Target, an iron-sulfur cluster biosynthesis family protein from Bacillaceae: MEFIITESAEEQLKKLNIVPLCLRIDIQPVGTCSAVVDIDLTLDERQHDDVIFEKNGLTILANSFARDYLGSKVKLDHVAAFRLTTPNETLAYGLSVKRK

Starting design, an 84-residue minibinder: SREERRREVFEILREYIRIIEDYLRENPGIRDPELRDLVEQQKRFLRRAQELVESEDLDEEQLERLERIGRRNMNAFRLLVARQ

Co-folded model of the target and the binder:
């Protein structure tokens, strides 16, 4: 899996003043199929098997379901709010970082 | 209550549909490809969300999640298009 974070998203994450920052991409289906999912960016504790990206004090986590949903290439960007995109579509937008 | 949350979900979905439809009426031909793709994805989200609420007996937690997604997407859409 390839994970890309833009400069704008990095700048916004730095404003949280959390070092090291460990951020989970939480994906939960709504209902019995995954046609509608709830996607959140949540502060979490580092778990080795869930790490998909690690750079400069930032760790991104995603469990196996989330990795399957995200696919092979994912970008975290910030335009007015955080968004997650793939080359083919926007998976979620209007996201903010949630504390547990 | 479950009935109250279900009603709130329908209200949010209808409001968001109106916001998107009003935007498209006032802005025929979206020039920004990222905004165009987002509008199409939100129309798919709204159709799928309405079908989900109509076809499944969702519990309160599931309805609460859908409500939050709908409100978040709607508010973010308003902020995004206000910048245009």
């Amino acid at each position: 899996m390839e994970f890309i974070i833009t400069e704008s998203a990095e700048e916004q994450l730095k404003k949280l003043n959390i070092v090291p920052l460990c951020l989970r991409i939480d994906i939960q289906p709504v209902g019995t199929c995954s046609a509608v999912v709830d996607i959140d960016l949540t502060l979490d504790e580092r778990q080795h098997d869930d790490v998909i990206f690690e750079k400069n004090g930032l760790t991104i986590l995603a469990n196996s379901f989330a990795r399957d949903y995200l696919g092979s290439k994912v970008k975290l960007d910030h335009v007015a709010a955080f968004r997650l995109t793939t080359p083919n579509e926007t998976l979620a937008y209007g996201l903010s970082v949630k504390r547990k | 209550s479950r009935e109250e949350r279900r009603r709130e979900v329908f209200e949010i979905l209808r409001e968001y549909i109106r916001i998107i439809e009003d935007y498209l009426r006032e802005n025929p031909g979206i020039r920004d490809p990222e905004l165009r793709d987002l509008v199409e994805q939100q129309k798919r989200f709204l159709r799928r969300a309405q079908e989900l609420v109509e076809s499944e007996d969702l519990d309160e937690e599931q309805l609460e999640r859908l409500e939050r997604i709908g409100r978040r997407n709607m508010n973010a859409f308003r902020l995004l298009v206000a910048r245009q």

The site on the target spans strand residues V37 to D40, R83 and much of E89 to L95, with loops around V30 to V36 and V79 to A81. The binder faces it mainly with helices 2 and 3. All structures and outcomes here come from computation rather than measurement. Each variant is compared with its parent, the best design up to that point.

## Variant 1: R68K

Against the target, R68K is predicted to perform on par with the parent. In helix 3, lysine adds salt bridges to target D38 and D40 but, like arginine, sits near the similarly charged target K98. The bridges bring no evident benefit, and R68 stays.

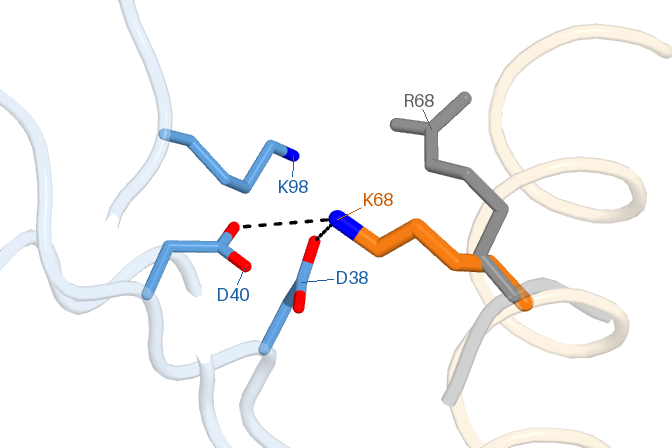
R68K beside target D38, D40 and K98, with the old side chain gray, the new one orange and target residues blue. Only one of the repeated predictions is pictured each time, with dashes for its possible hydrogen bonds; the text follows the consensus of the predictions, so the two can differ.

## Variant 2: E34D+A76G

E34D+A76G is probably a better binder, according to the prediction. In helix 2, E34 only grazes target R83, whereas the shorter aspartate forms a salt bridge with it and packs against target V79. Glycine in helix 3 gives up packing on target Y93, which binder Y16 and Q42 also release, while binder F45 gains target V36. The new bridge plausibly helps, although neither mutation is isolated. Both are kept.

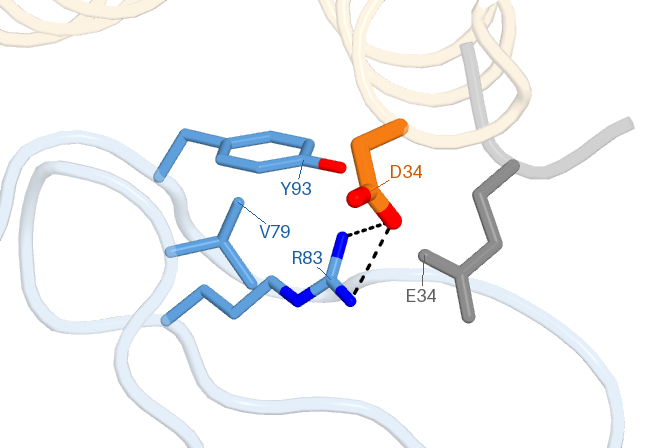
E34D with target V79, R83 and Y93.

## Variant 3: Q41M

Q41M versus the parent is stronger in the model. Glutamine in helix 2 rests on target T90, and methionine extends this contact to Y93, suggesting that a nonpolar side chain suits the surface. Binder R44 also gains packing on target E89 and a hydrogen bond to the T90 backbone. M41 is kept.

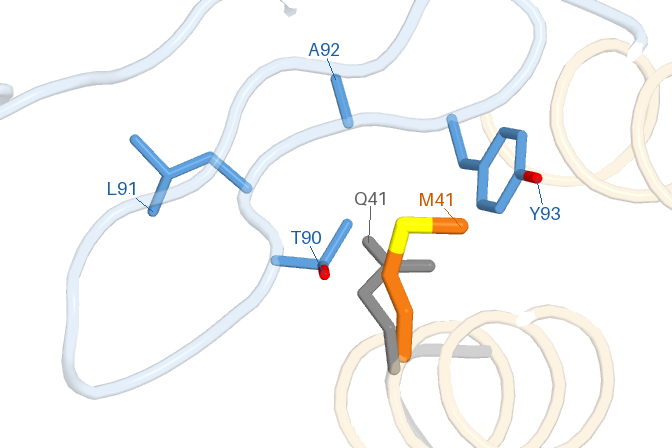
Q41M with target T90 to Y93.

## Variant 4: R48M+R72A

R48M+R72A yields a far looser predicted binder. Methionine in helix 2 firms up a marginal contact with target A35. In helix 3, however, R72 hydrogen-bonds to the backbone of target I39 and lies against G94 and L95, and alanine is too short to do either. That loss is the likelier cause. Neither mutation is kept.

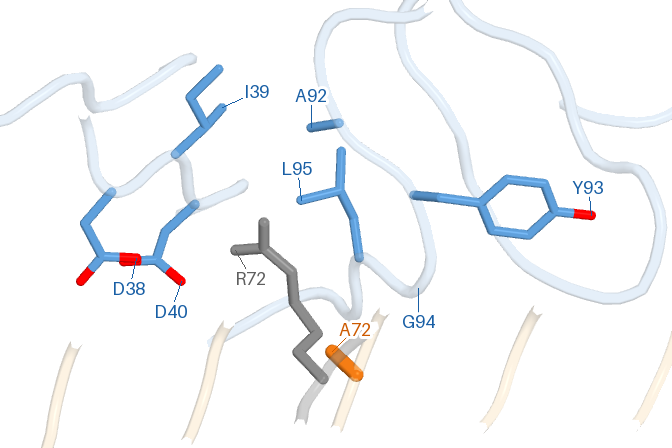
R72A with target D38 to D40 and A92 to L95.

## Variant 5: R72N+R83M

R72N+R83M is predicted to perform far worse than the parent. Replacing binder R83 with methionine improves helix 3 packing on target V79 and A80. Asparagine, although polar, loses the same contacts as alanine at position 72. The two large declines together suggest a need for arginine's reach, and the parent stays.

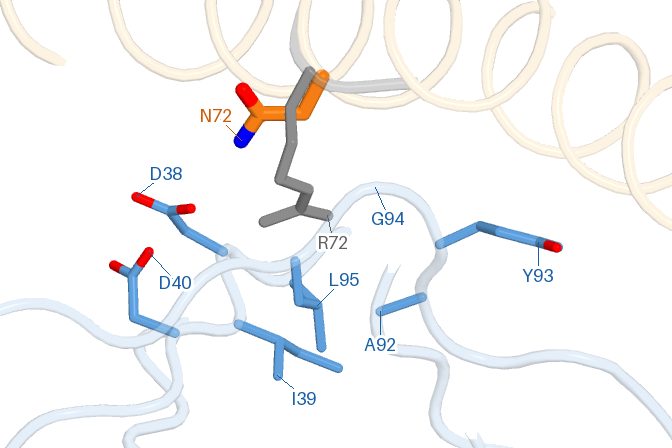
R72N with target D38 to D40 and A92 to L95.

## Variant 6: L52R

L52R is expected to be a worse binder. Leucine in helix 2 nestles against target V30, G31 and V36, whereas arginine contacts C33 instead. Binder Q62 also loses its hydrogen bond to the target V30 backbone. A charged side chain apparently fits this nonpolar patch poorly, and L52 stays.

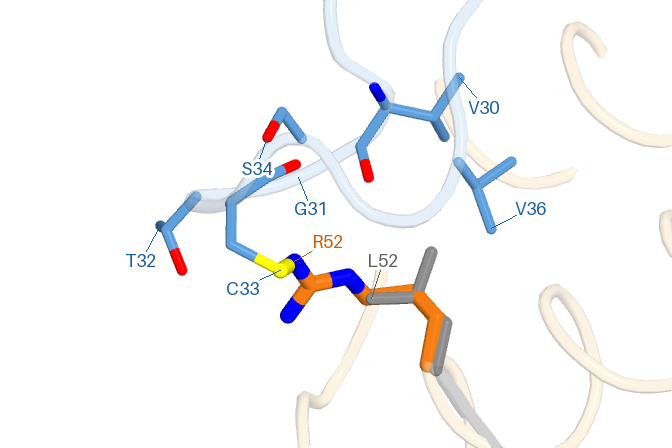
L52R with target V30 to S34 and V36.

## Variant 7: R44K+G76N

Relative to the parent, R44K+G76N is computed to be weaker. Lysine in helix 2 keeps the salt bridge to target E89 but loses arginine's packing there and its hydrogen bond to the T90 backbone. N76 adds contact with target Y93, while binder R72 loses its bond to target I39. Either lost hydrogen bond could matter, and both mutations are dropped.

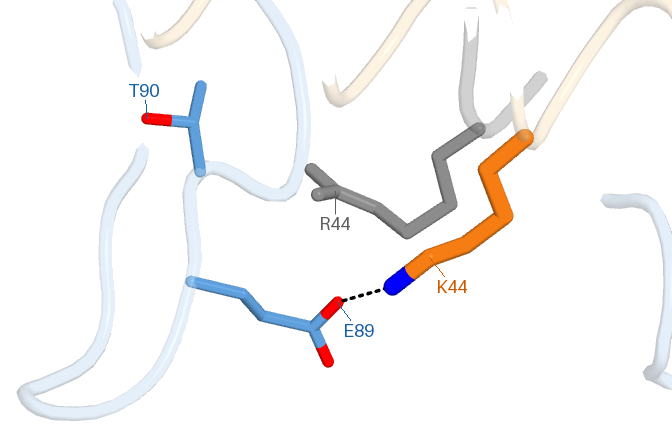
R44K with target E89 and T90.

## Variant 8: N73F+R83E

N73F+R83E, both in helix 3, yields a looser binder in the model. Phenylalanine, like asparagine, only brushes target Y93. Binder E83 settles against target A80, which arginine scarcely reaches, while binder D34 loses its packing on target V79. These mixed changes do not clearly explain the decline. The parent stays.

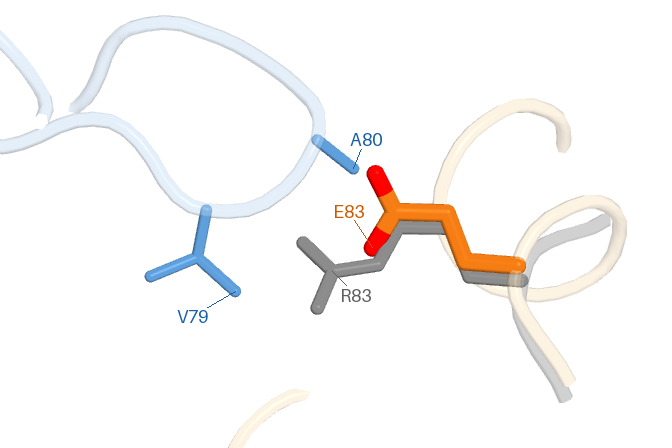
Binder R83E with target V79 and A80.

## Variant 9: E54D

E54D is predicted to match the parent. Neither acid at this helix 2 position makes steady contact with the target, and the charge is unchanged. Binder R65 gains contacts with target Q28 to V30 without evident benefit. E54 stays.

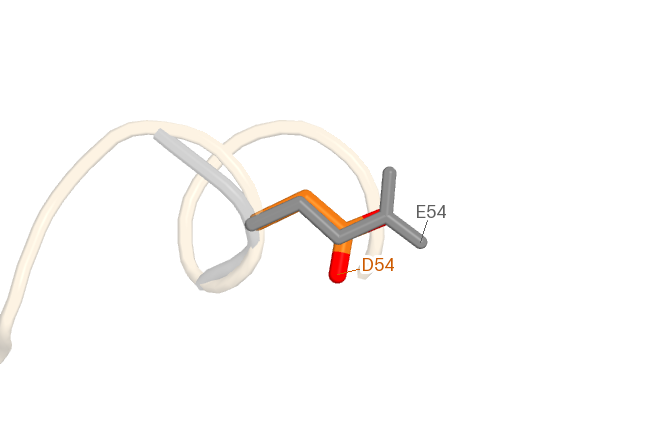
E54D, with no target residue close enough to be drawn.

## Variant 10: A49T+L58N

A49T+L58N is probably a worse binder, by prediction. Threonine in helix 2, like alanine, only skims target V36. In the following loop, asparagine loses leucine's faint contact with target G31, and binder L52 also loses G31. Disturbed packing against this target loop may be responsible, although the evidence is thin. Neither mutation is kept.

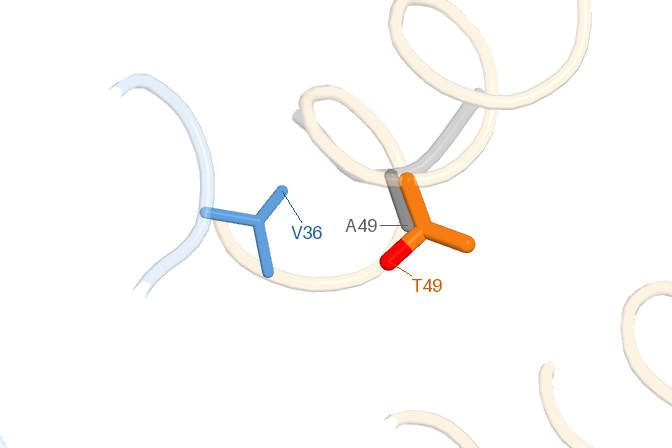
A49T with target V36.

## Variant 11: R65K+G76A

R65K+G76A versus the parent is predicted to be stronger. Both basic residues at position 65 in helix 3 lie only loosely near target V30 and D38. Alanine restores the packing on target Y93 that glycine lacks, and generally favors a helix more. Binder R68 also gains a salt bridge to target D40. The contributions cannot be separated, and both mutations are kept.

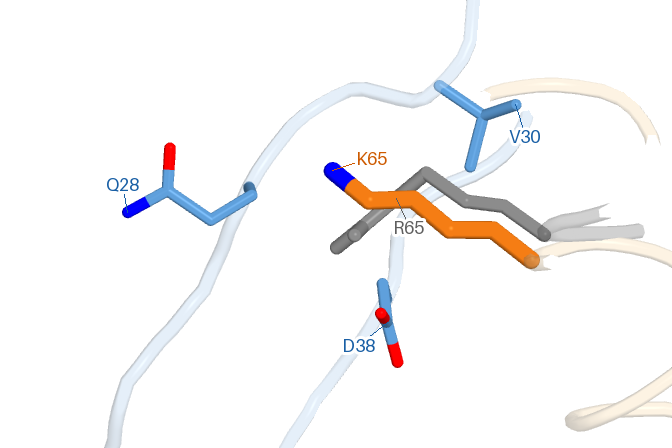
R65K with target Q28, V30 and D38.

## Variant 12: L66F+R68E

L66F+R68E yields a looser predicted binder. In helix 3, phenylalanine extends leucine's contact from target V30 to V36, but binder L52 loses V30 and G31. E68 pairs with target K98, yet forfeits the bridges to D38 and D40 and places a negative charge beside D38. Crowding, repulsion or both may be responsible. The parent stays.

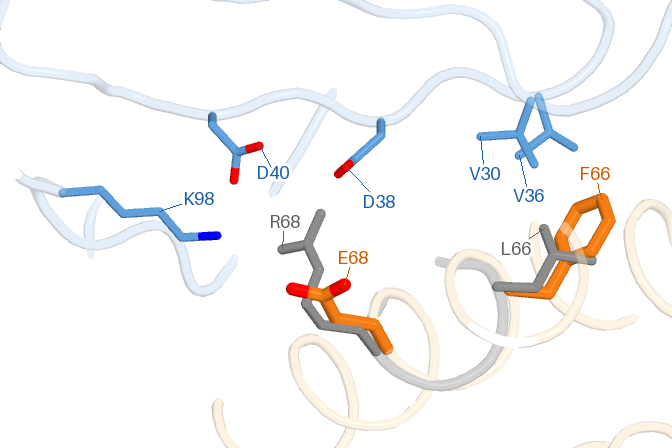
L66F+R68E with target V30, V36, D38, D40 and K98.

## Variant 13: D34E+A76R

D34E+A76R is computed to perform far worse than the parent. Glutamate keeps the bridge to target R83 but shifts from V79 to Y93, which R76 contacts as alanine does. Binder D37 loses its own bridge to target R83, and binder R44 its bond to the target T90 backbone. The two larger residues may unsettle helix 2. Both are dropped.

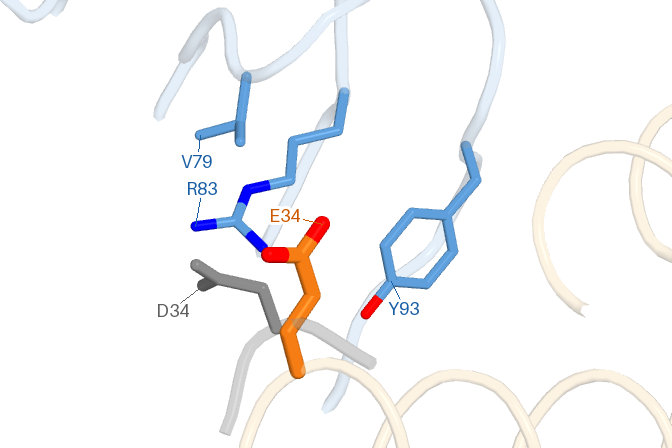
D34E with target V79, R83 and Y93.

## Variant 14: F45Y

F45Y is expected to be a neutral change. Either ring in helix 2 lies against target V36, and the added hydroxyl finds no target partner. Binder A76 loses contact with target Y93 at no evident cost. F45 stays.

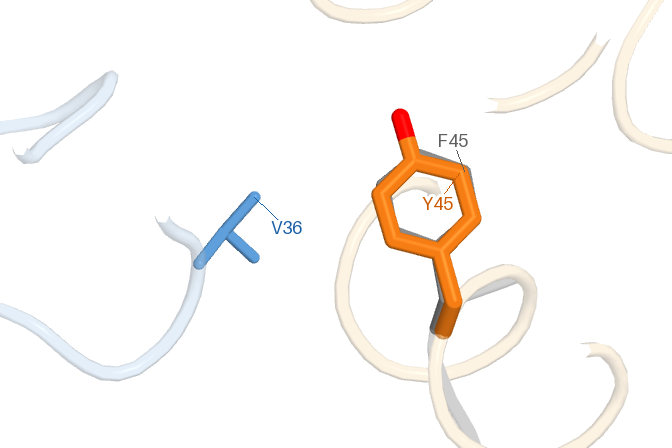
F45Y with target V36.

## Variant 15: M41V+A76L

Compared with the parent, M41V+A76L is modelled as stronger. Valine keeps target T90 but gives up Y93. Leucine extends alanine's contact from target Y93 to A80 and A81, while binder L80 loses A80 and Y93. Binder R48 gains a hydrogen bond to the target A35 backbone. Leucine plausibly fills the nonpolar patch better, although its effect is not isolated. Both mutations are kept.

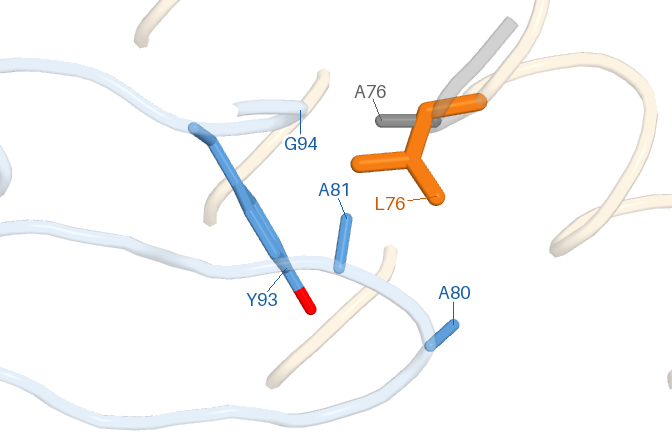
A76L with target A80, A81, Y93 and G94.

## Variant 16: E56S+K65W

E56S+K65W yields a far looser predicted binder. In the parent, loop residue E56 rests on target G31 and T32 and hydrogen-bonds to both the backbone and side chain of T32, while K65 hardly contacts target D38. Serine may be too short or tryptophan too bulky, but the variant cannot be placed reliably on the target, so its contacts are unknown. Neither mutation is kept.

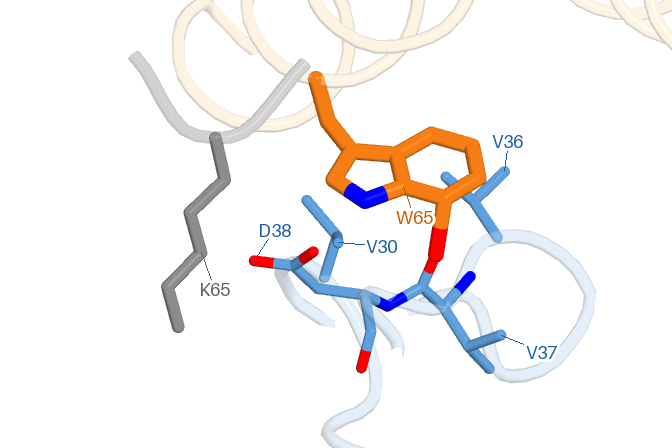
K65W with target V30 and V36 to D38.

## Resulting design

The best design is variant 15, which carries E34D+Q41V+R65K+A76L relative to the start. It is predicted to bind far better than the starting design, with a confidently modelled interface.

Final sequence: SREERRREVFEILREYIRIIEDYLRENPGIRDPDLRDLVEVQKRFLRRAQELVESEDLDEEQLEKLERIGRRNMNLFRLLVARQ

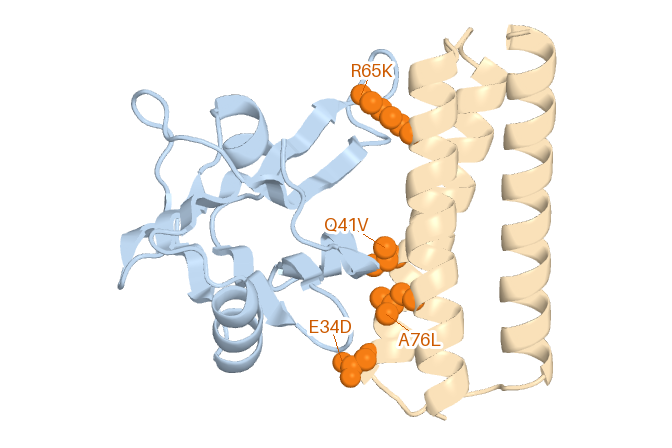
The final complex, with the target pale blue, the binder pale orange and side chains that differ from the start as orange spheres.

## What the predictions favor

The predictions favor nonpolar side chains on two target patches. Binder L52, F45 and L66 cover the V30 to V36 loop, with tyrosine tolerated at position 45. Binder L38, V41 and L76 cover the surface formed by T90, Y93, A80 and A81.

Polar contacts surround these patches. Binder R72 reaches the target I39 backbone and D40, R44 engages target E89 and T90, and R68 pairs with target D38, where lysine serves about equally. The short acids D34 and D37 meet target R83, and binder E56 holds target T32.

The models argue against arginine at position 52 and, most strongly, against short side chains at 72. Lysine at 44, glutamate at 68, arginine or asparagine at 76, serine at 56 and tryptophan at 65 also warrant caution. Apart from L52R, all of these appear only in paired mutations, so their individual costs remain uncertain.